# Fitting a nanobody to a Paenibacillus thioredoxin

A tryptophan in a loop, just ahead of two closely spaced cysteines, is the landmark of this site on a thiol-disulfide isomerase/thioredoxin from Paenibacillus. The binder is a nanobody. All structures and binding effects here come from computation, not measurement.

Target sequence: MNRIDNQQQFQDEIAQDKYTIMKFDATWCPDCKNLDRFIGDIVSEHKDKSFFAVDSEQFDTLAEKYDVRGIPSLLVFRNGQKLDHLHSKFAKTPTQIREYLNKLAVSSAGK

Starting nanobody: EVQLVESGGGLVQPGGSLRLSCAASGFTVSDYHVSWVRQAPGKGLEWIGRIDLDGNTYYNPSLKSLVTISRDNSKNTLYLQMNSLRAEDTATYYCARPLIWSEGYDPSNLGLLKYWGQGTTVTVSS

A model of the two together, with the target as the first chain:
Amino acid sequence: MNRIDNQQQFQDEIAQDKYTIMKFDATWCPDCKNLDRFIGDIVSEHKDKSFFAVDSEQFDTLAEKYDVRGIPSLLVFRNGQKLDHLHSKFAKTPTQIREYLNKLAVSSAGK
Amino acid sequence: EVQLVESGGGLVQPGGSLRLSCAASGFTVSDYHVSWVRQAPGKGLEWIGRIDLDGNTYYNPSLKSLVTISRDNSKNTLYLQMNSLRAEDTATYYCARPLIWSEGYDPSNLGLLKYWGQGTTVTVSS
Repeated sequence: MNRIDNQQQFQDEIAQDKYTIMKFDATWCPDCKNLDRFIGDIVSEHKDKSFFAVDSEQFDTLAEKYDVRGIPSLLVFRNGQKLDHLHSKFAKTPTQIREYLNKLAVSSAGK
Repeated sequence: EVQLVESGGGLVQPGGSLRLSCAASGFTVSDYHVSWVRQAPGKGLEWIGRIDLDGNTYYNPSLKSLVTISRDNSKNTLYLQMNSLRAEDTATYYCARPLIWSEGYDPSNLGLLKYWGQGTTVTVSS
């Protein structure tokens, strides 16, 4: 999963006319490390979406702006707009992430 | 604006009790883990404990018998009840919250705390 390197890149990626998933994390976060062990397979199942990791401490203004509280969190963007937020309580297992992204794909197909 | 304001400090005799308050504004106190931390004169910061989103409390083991943390969501306020106070409990007491948190991480790591109050001073003097 590619990482966000600067503020402009974040803005450019969320502006695309496709779903962009921003995973907010931190280097000290044990749950984030566990997620990283399995998220790659799940990302490969969703080629219609873009996925990026965002260090919440490096990009603290983005974390505050988009109401990132617990990590890891998956934030959903399209056309510059935050559309949805998978909070850390529900972002712990492969099943939780797969079910969320599959439901999102079905919902976005109807929009 | 995120703000934390501690109050209730003062002079207390050894063996006495004191309740400190931490009034939060700019965020909902139950949306974050919020910690109490203290700094004795000339010493480093010492984590006292925290309260999580569900109201569960966690304490520094060396202080667990002396303190109780509680929260009143209707007032957006945390409390630190301190009992059986000793001279070594003389310190400035802070409440603080992180920018972000992780369920799998115990925040005795003070470096994660971003927003701090100004502190309230407790002096325990015989």

Residues are numbered sequentially along each chain, not by an antibody scheme. Each candidate is made from, and compared with, the baseline: the best design so far.

## CDR3 and the target's acidic helix

The binder's Lys114 forms salt bridges with the target's Asp60 and Glu64. What happens on changing Lys114 to Phe?

Result: Computed binding goes down sharply, and no reliable pose emerges. A neutral ring cannot pair with these acids, which probably explains the loss.

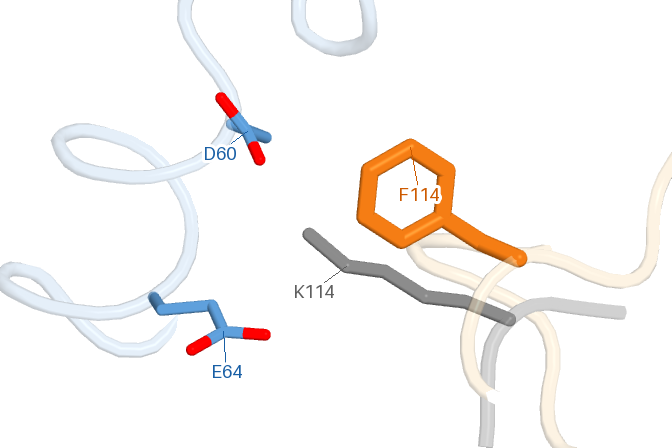
Lys114 to Phe beside target Asp60 and Glu64, with the old side chain gray, the new one orange and target residues blue. Each close-up shows one of several predicted models, with close polar atoms joined by dashes; the description keeps to bonds found in a majority of the models.

The binder's Leu99 rests against the same two target acids. How does Leu99 to Tyr fare?

Result: The candidate ranks lower. Its placement is uncertain, but the larger ring may fit this surface less well than leucine.

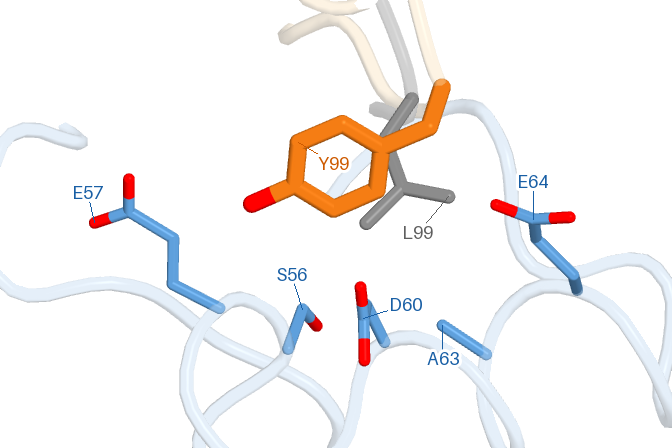
Leu99 to Tyr near target Glu57, Asp60 and Glu64.

## The hydrophobic patch and its edge

The binder's Ile100 sits among the target's Trp28, Ser56, Val68, Arg69 and Ile71. What does Ile100 to Ala do?

Result: It brings a large predicted loss, with no dependable pose. A lone methyl group probably leaves this largely nonpolar patch underfilled.

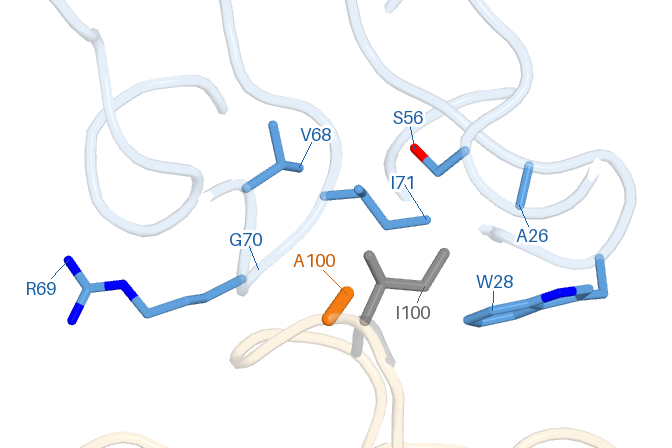
Ile100 to Ala, overlaid on the baseline's pose, with target Trp28, Val68 and Ile71.

What about Ile100 to Tyr, at that same patch?

Result: Computed binding goes down. The complex cannot be modelled with confidence, though a long, polar-tipped ring plausibly needs more room than is available.

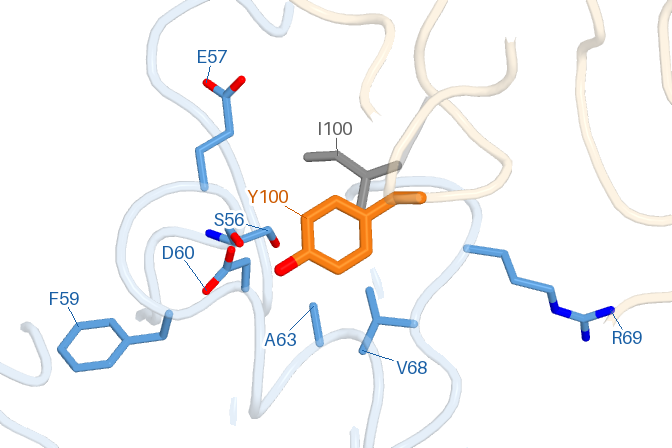
Ile100 to Tyr, overlaid on the baseline's pose, with target Ser56, Ala63 and Val68.

Off to the side, the binder's Tyr115 hydrogen-bonds to the target's Glu64. What follows from Tyr115 to His?

Result: The edit is predicted to impair binding and leaves the pose uncertain. Histidine can form hydrogen bonds too, but may be too short to reach the acid.

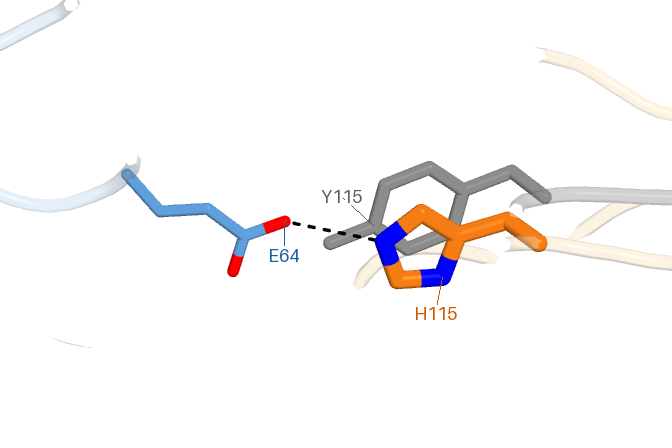
Tyr115 to His beside target Glu64.

Back among the target's Trp28, Ser56, Val68, Arg69 and Ile71, how does the binder's Ile100 to Val compare?

Result: It ranks far higher and becomes the baseline. Valine keeps these contacts except Arg69. One carbon smaller but still branched near the backbone, it probably fills the space without crowding it.

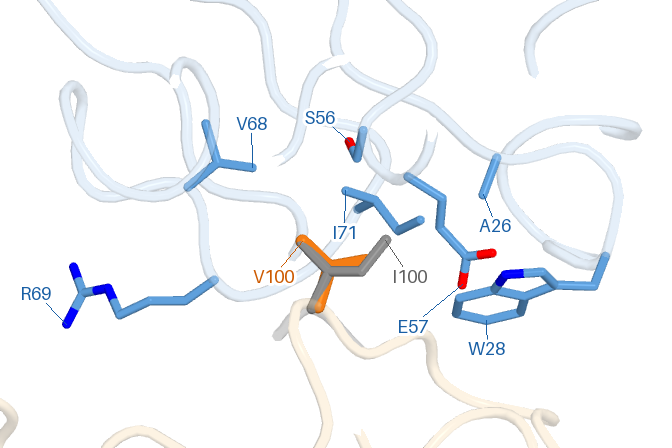
Ile100 to Val among target Trp28, Ser56, Val68 and Ile71.

## The cysteine loop and the neighboring backbone

The binder's Ser102 touches the target's Trp28 and Cys29 and hydrogen-bonds to the backbone of its Ile71. What is the effect of Ser102 to Phe?

Result: Computed binding drops steeply. The ring meets target Trp28 and Pro30, but the hydrogen bond and Cys29 contact disappear, and binder Tyr105 leaves Trp28. The spot seems to suit a small polar group.

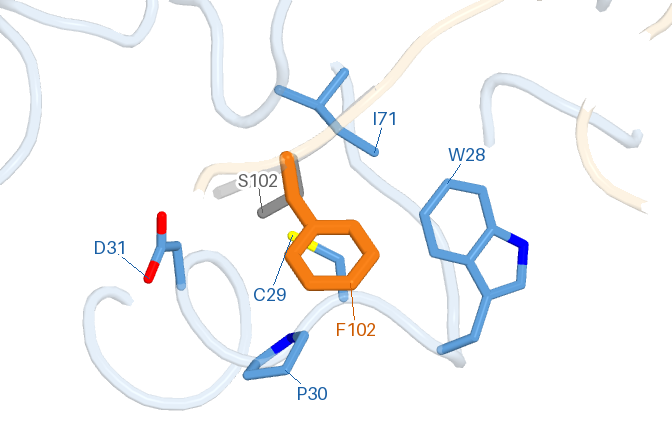
Ser102 to Phe near target Trp28, Cys29, Pro30 and Ile71.

How does Ser102 to Gln behave in the same surroundings?

Result: This is a predicted loss. Glutamine keeps the contacts with target Trp28 and Cys29, but bonds to the backbone of target Asp31 instead of Ile71. Polarity apparently does not make up for extra length.

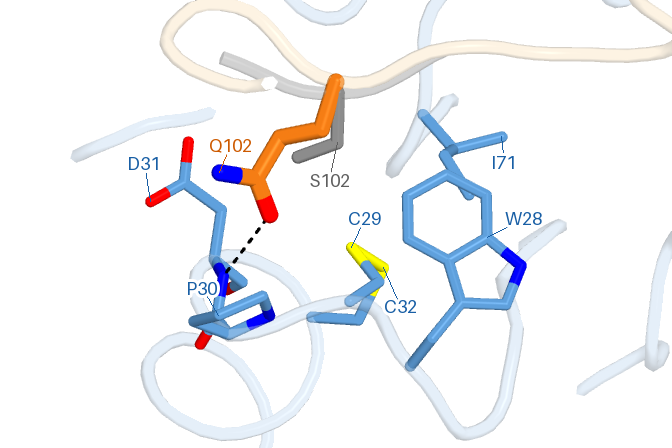
Ser102 to Gln near target Trp28, Cys29, Asp31 and Ile71.

The binder's Trp101 lies against the target's Arg69 and Gly70, while its backbone hydrogen-bonds to those of Arg69 and Ile71. What comes of Trp101 to Met?

Result: The candidate ranks lower. The backbone bonds and Arg69 contact survive, but the Gly70 contact is lost. A broad ring probably covers glycine's exposed backbone better than a thin chain does.

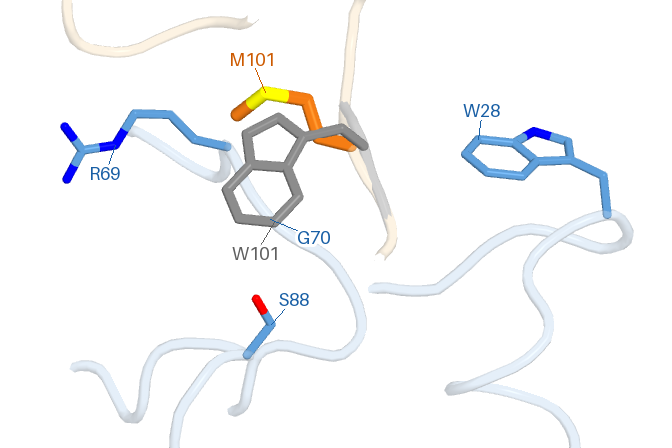
Trp101 to Met beside target Arg69 and Gly70.

## Between the acidic helix and the hydrophobic patch

In this baseline, the binder's Leu99 touches the target's Glu57, Asp60 and Glu64. Where does Leu99 to Lys rank?

Result: Far lower. Lysine forms a salt bridge with target Asp60, but binder Lys114 loses its own. Target Glu64 also loses its bridge to binder Arg97 and its packing with binder Tyr115. The added charge seems to disrupt existing pairings.

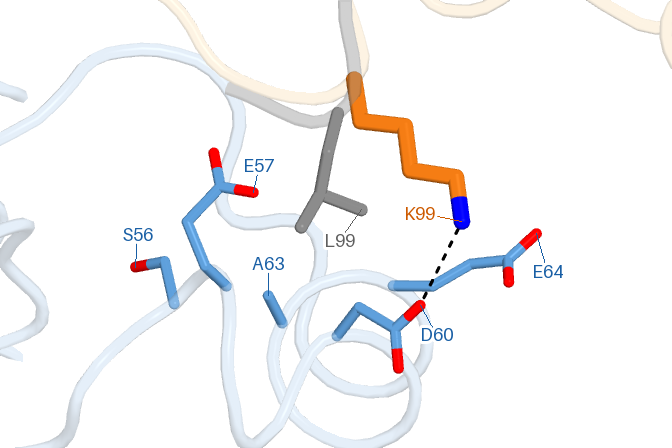
Leu99 to Lys near target Glu57, Asp60 and Glu64.

The binder's Val100 nestles against the target's Trp28, Ser56, Val68 and Ile71. What happens with Val100 to Glu?

Result: The edit is predicted to impair binding severely, and no trustworthy pose is found. Burying a charge among mostly nonpolar groups is the likely cost.

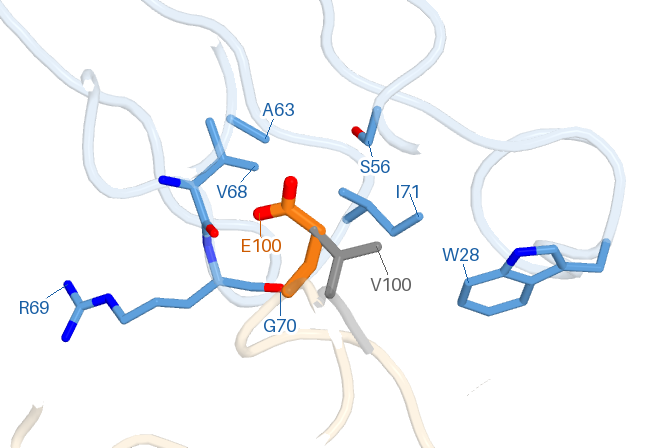
Val100 to Glu, overlaid on the baseline's pose, with target Trp28, Val68 and Ile71.

## Around the target's Trp28

The binder's Tyr105 leans on the target's Trp28. What does Tyr105 to Ala bring?

Result: Computed binding goes up, and Ala105 joins Val100 in the baseline. Alanine still touches Trp28, and binder Ser102 gains a hydrogen bond to target Asp31, although target Glu64 loses its bridge to binder Arg97 and its packing with binder Tyr115. Removing the ring may let the loop settle more comfortably.

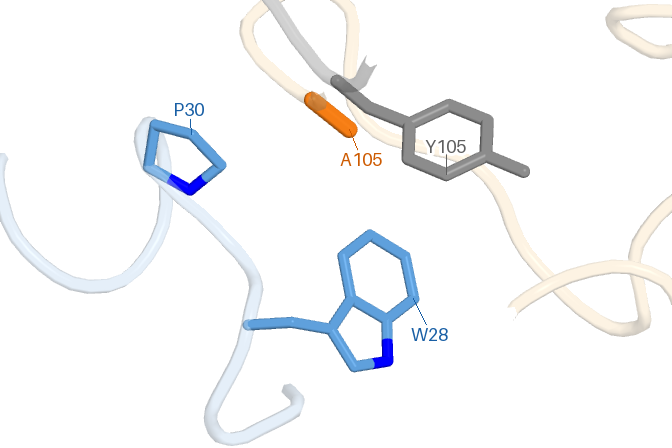
Tyr105 to Ala beside target Trp28 and Pro30.

With that alanine against the target's Trp28, how does Ala105 to Trp fare?

Result: The predicted loss is large. The new ring also touches Trp28, but binder Ser102 loses its bond to target Asp31, suggesting that bulk here disturbs the loop.

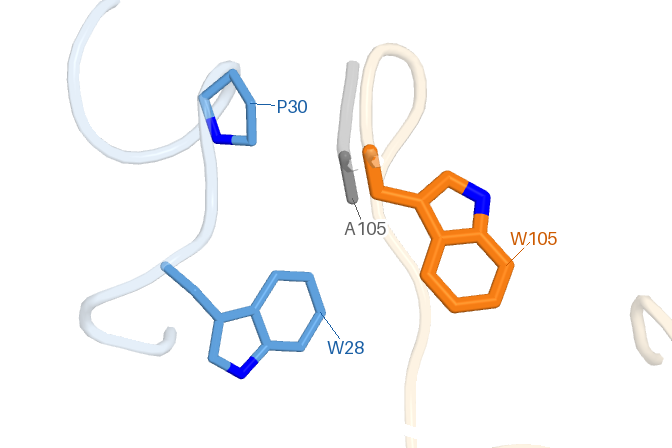
Ala105 to Trp beside target Trp28 and Pro30.

The binder's Val100 still contacts the target's Trp28, Ser56, Val68 and Ile71. What about Val100 to Leu?

Result: It ranks lower. Leucine keeps those partners and adds Arg69, and new polar contacts appear elsewhere. However, binder Leu99 parts from target Asp60 and Glu64, and binder Ala105 from target Trp28. The longer side chain may shift the binder's seating.

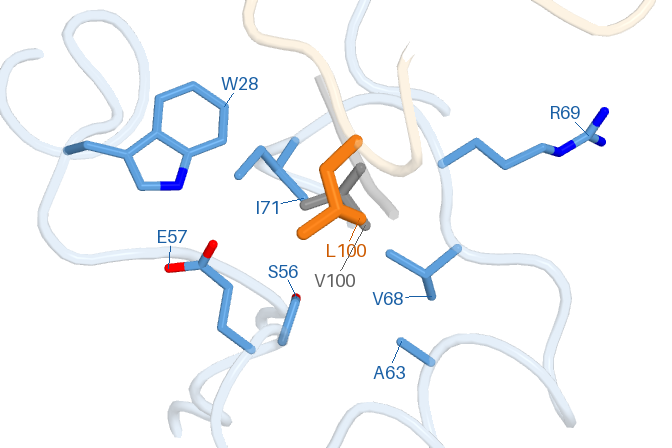
Val100 to Leu among target Trp28, Val68, Arg69 and Ile71.

Where the binder's Ala105 meets the target's Trp28, what is the effect of Ala105 to Asp?

Result: Computed binding is about unchanged, so the baseline keeps alanine. Aspartate still touches Trp28, while binder Ser102 trades its bond to target Asp31 for one to the target's Ile71 backbone. Small size seems to matter more than charge here.

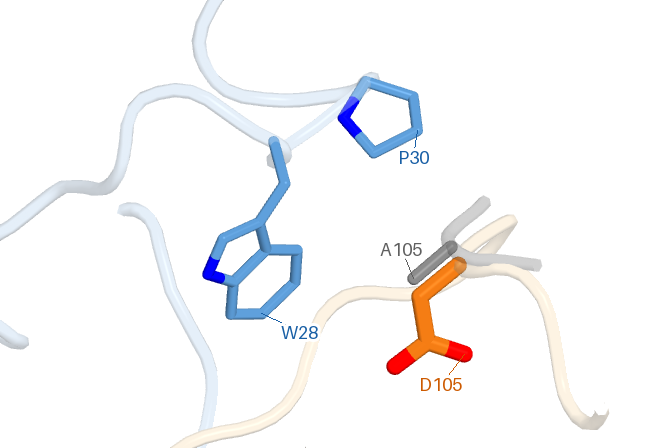
Ala105 to Asp beside target Trp28 and Pro30.

## CDR2 at the rim

The binder's Leu53, in CDR2, has no consistent contact with the target. What follows from Leu53 to Asp?

Result: It gives a predicted gain and is carried forward. Binder Asp53 and Asp54 both form salt bridges with target Lys89, a charge match that probably explains the gain. Binder Tyr32 also hydrogen-bonds to target Asp67, and binder Arg97 regains its bridge to target Glu64. Packing is lost between binder Asp31 and target Arg69, and between binder Ala105 and target Trp28.

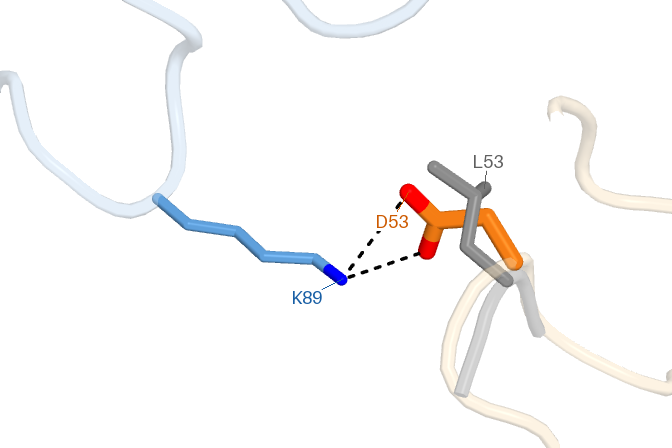
Leu53 to Asp near target Lys89, with the earlier binder overlaid on the candidate's pose.

## The whole interface

The best design overall combines Ile100 to Val, Tyr105 to Ala and Leu53 to Asp. It ranks far higher than the start, and its interface is predicted with confidence.

Final nanobody: EVQLVESGGGLVQPGGSLRLSCAASGFTVSDYHVSWVRQAPGKGLEWIGRIDDDGNTYYNPSLKSLVTISRDNSKNTLYLQMNSLRAEDTATYYCARPLVWSEGADPSNLGLLKYWGQGTTVTVSS

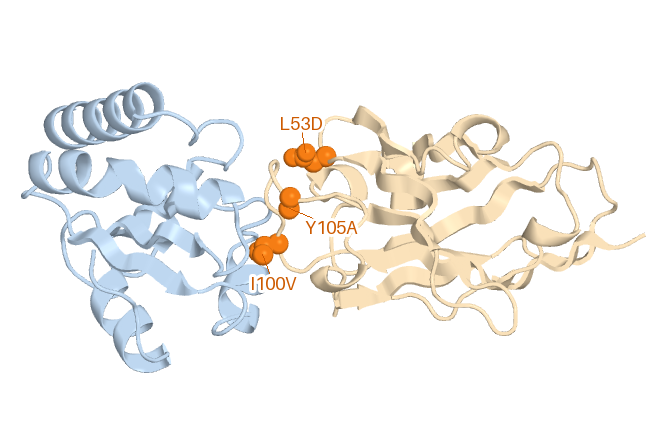
The final complex, with the target pale blue, the binder pale orange and side chains that differ from the start as orange spheres.

The predictions favor an interface carried by CDR3. At its center, binder position 100 does best with a compact, branched hydrophobic side chain, valine, against the target's Trp28, Val68 and Ile71. Around it, the binder benefits from leucine at 99, a broad tryptophan at 101 over target Arg69 and Gly70, a small polar serine at 102 by the cysteine loop, and a small residue at 105.

At the rim, the predictions favor complementary partners: the binder's Lys114 and Tyr115 facing the target's Asp60 and Glu64, and CDR2 acids facing its Lys89. They disfavor resizing or charging the binder's Val100, bulk at 102 or 105, tyrosine or lysine at 99, and giving up the polar contacts with the target's acidic helix.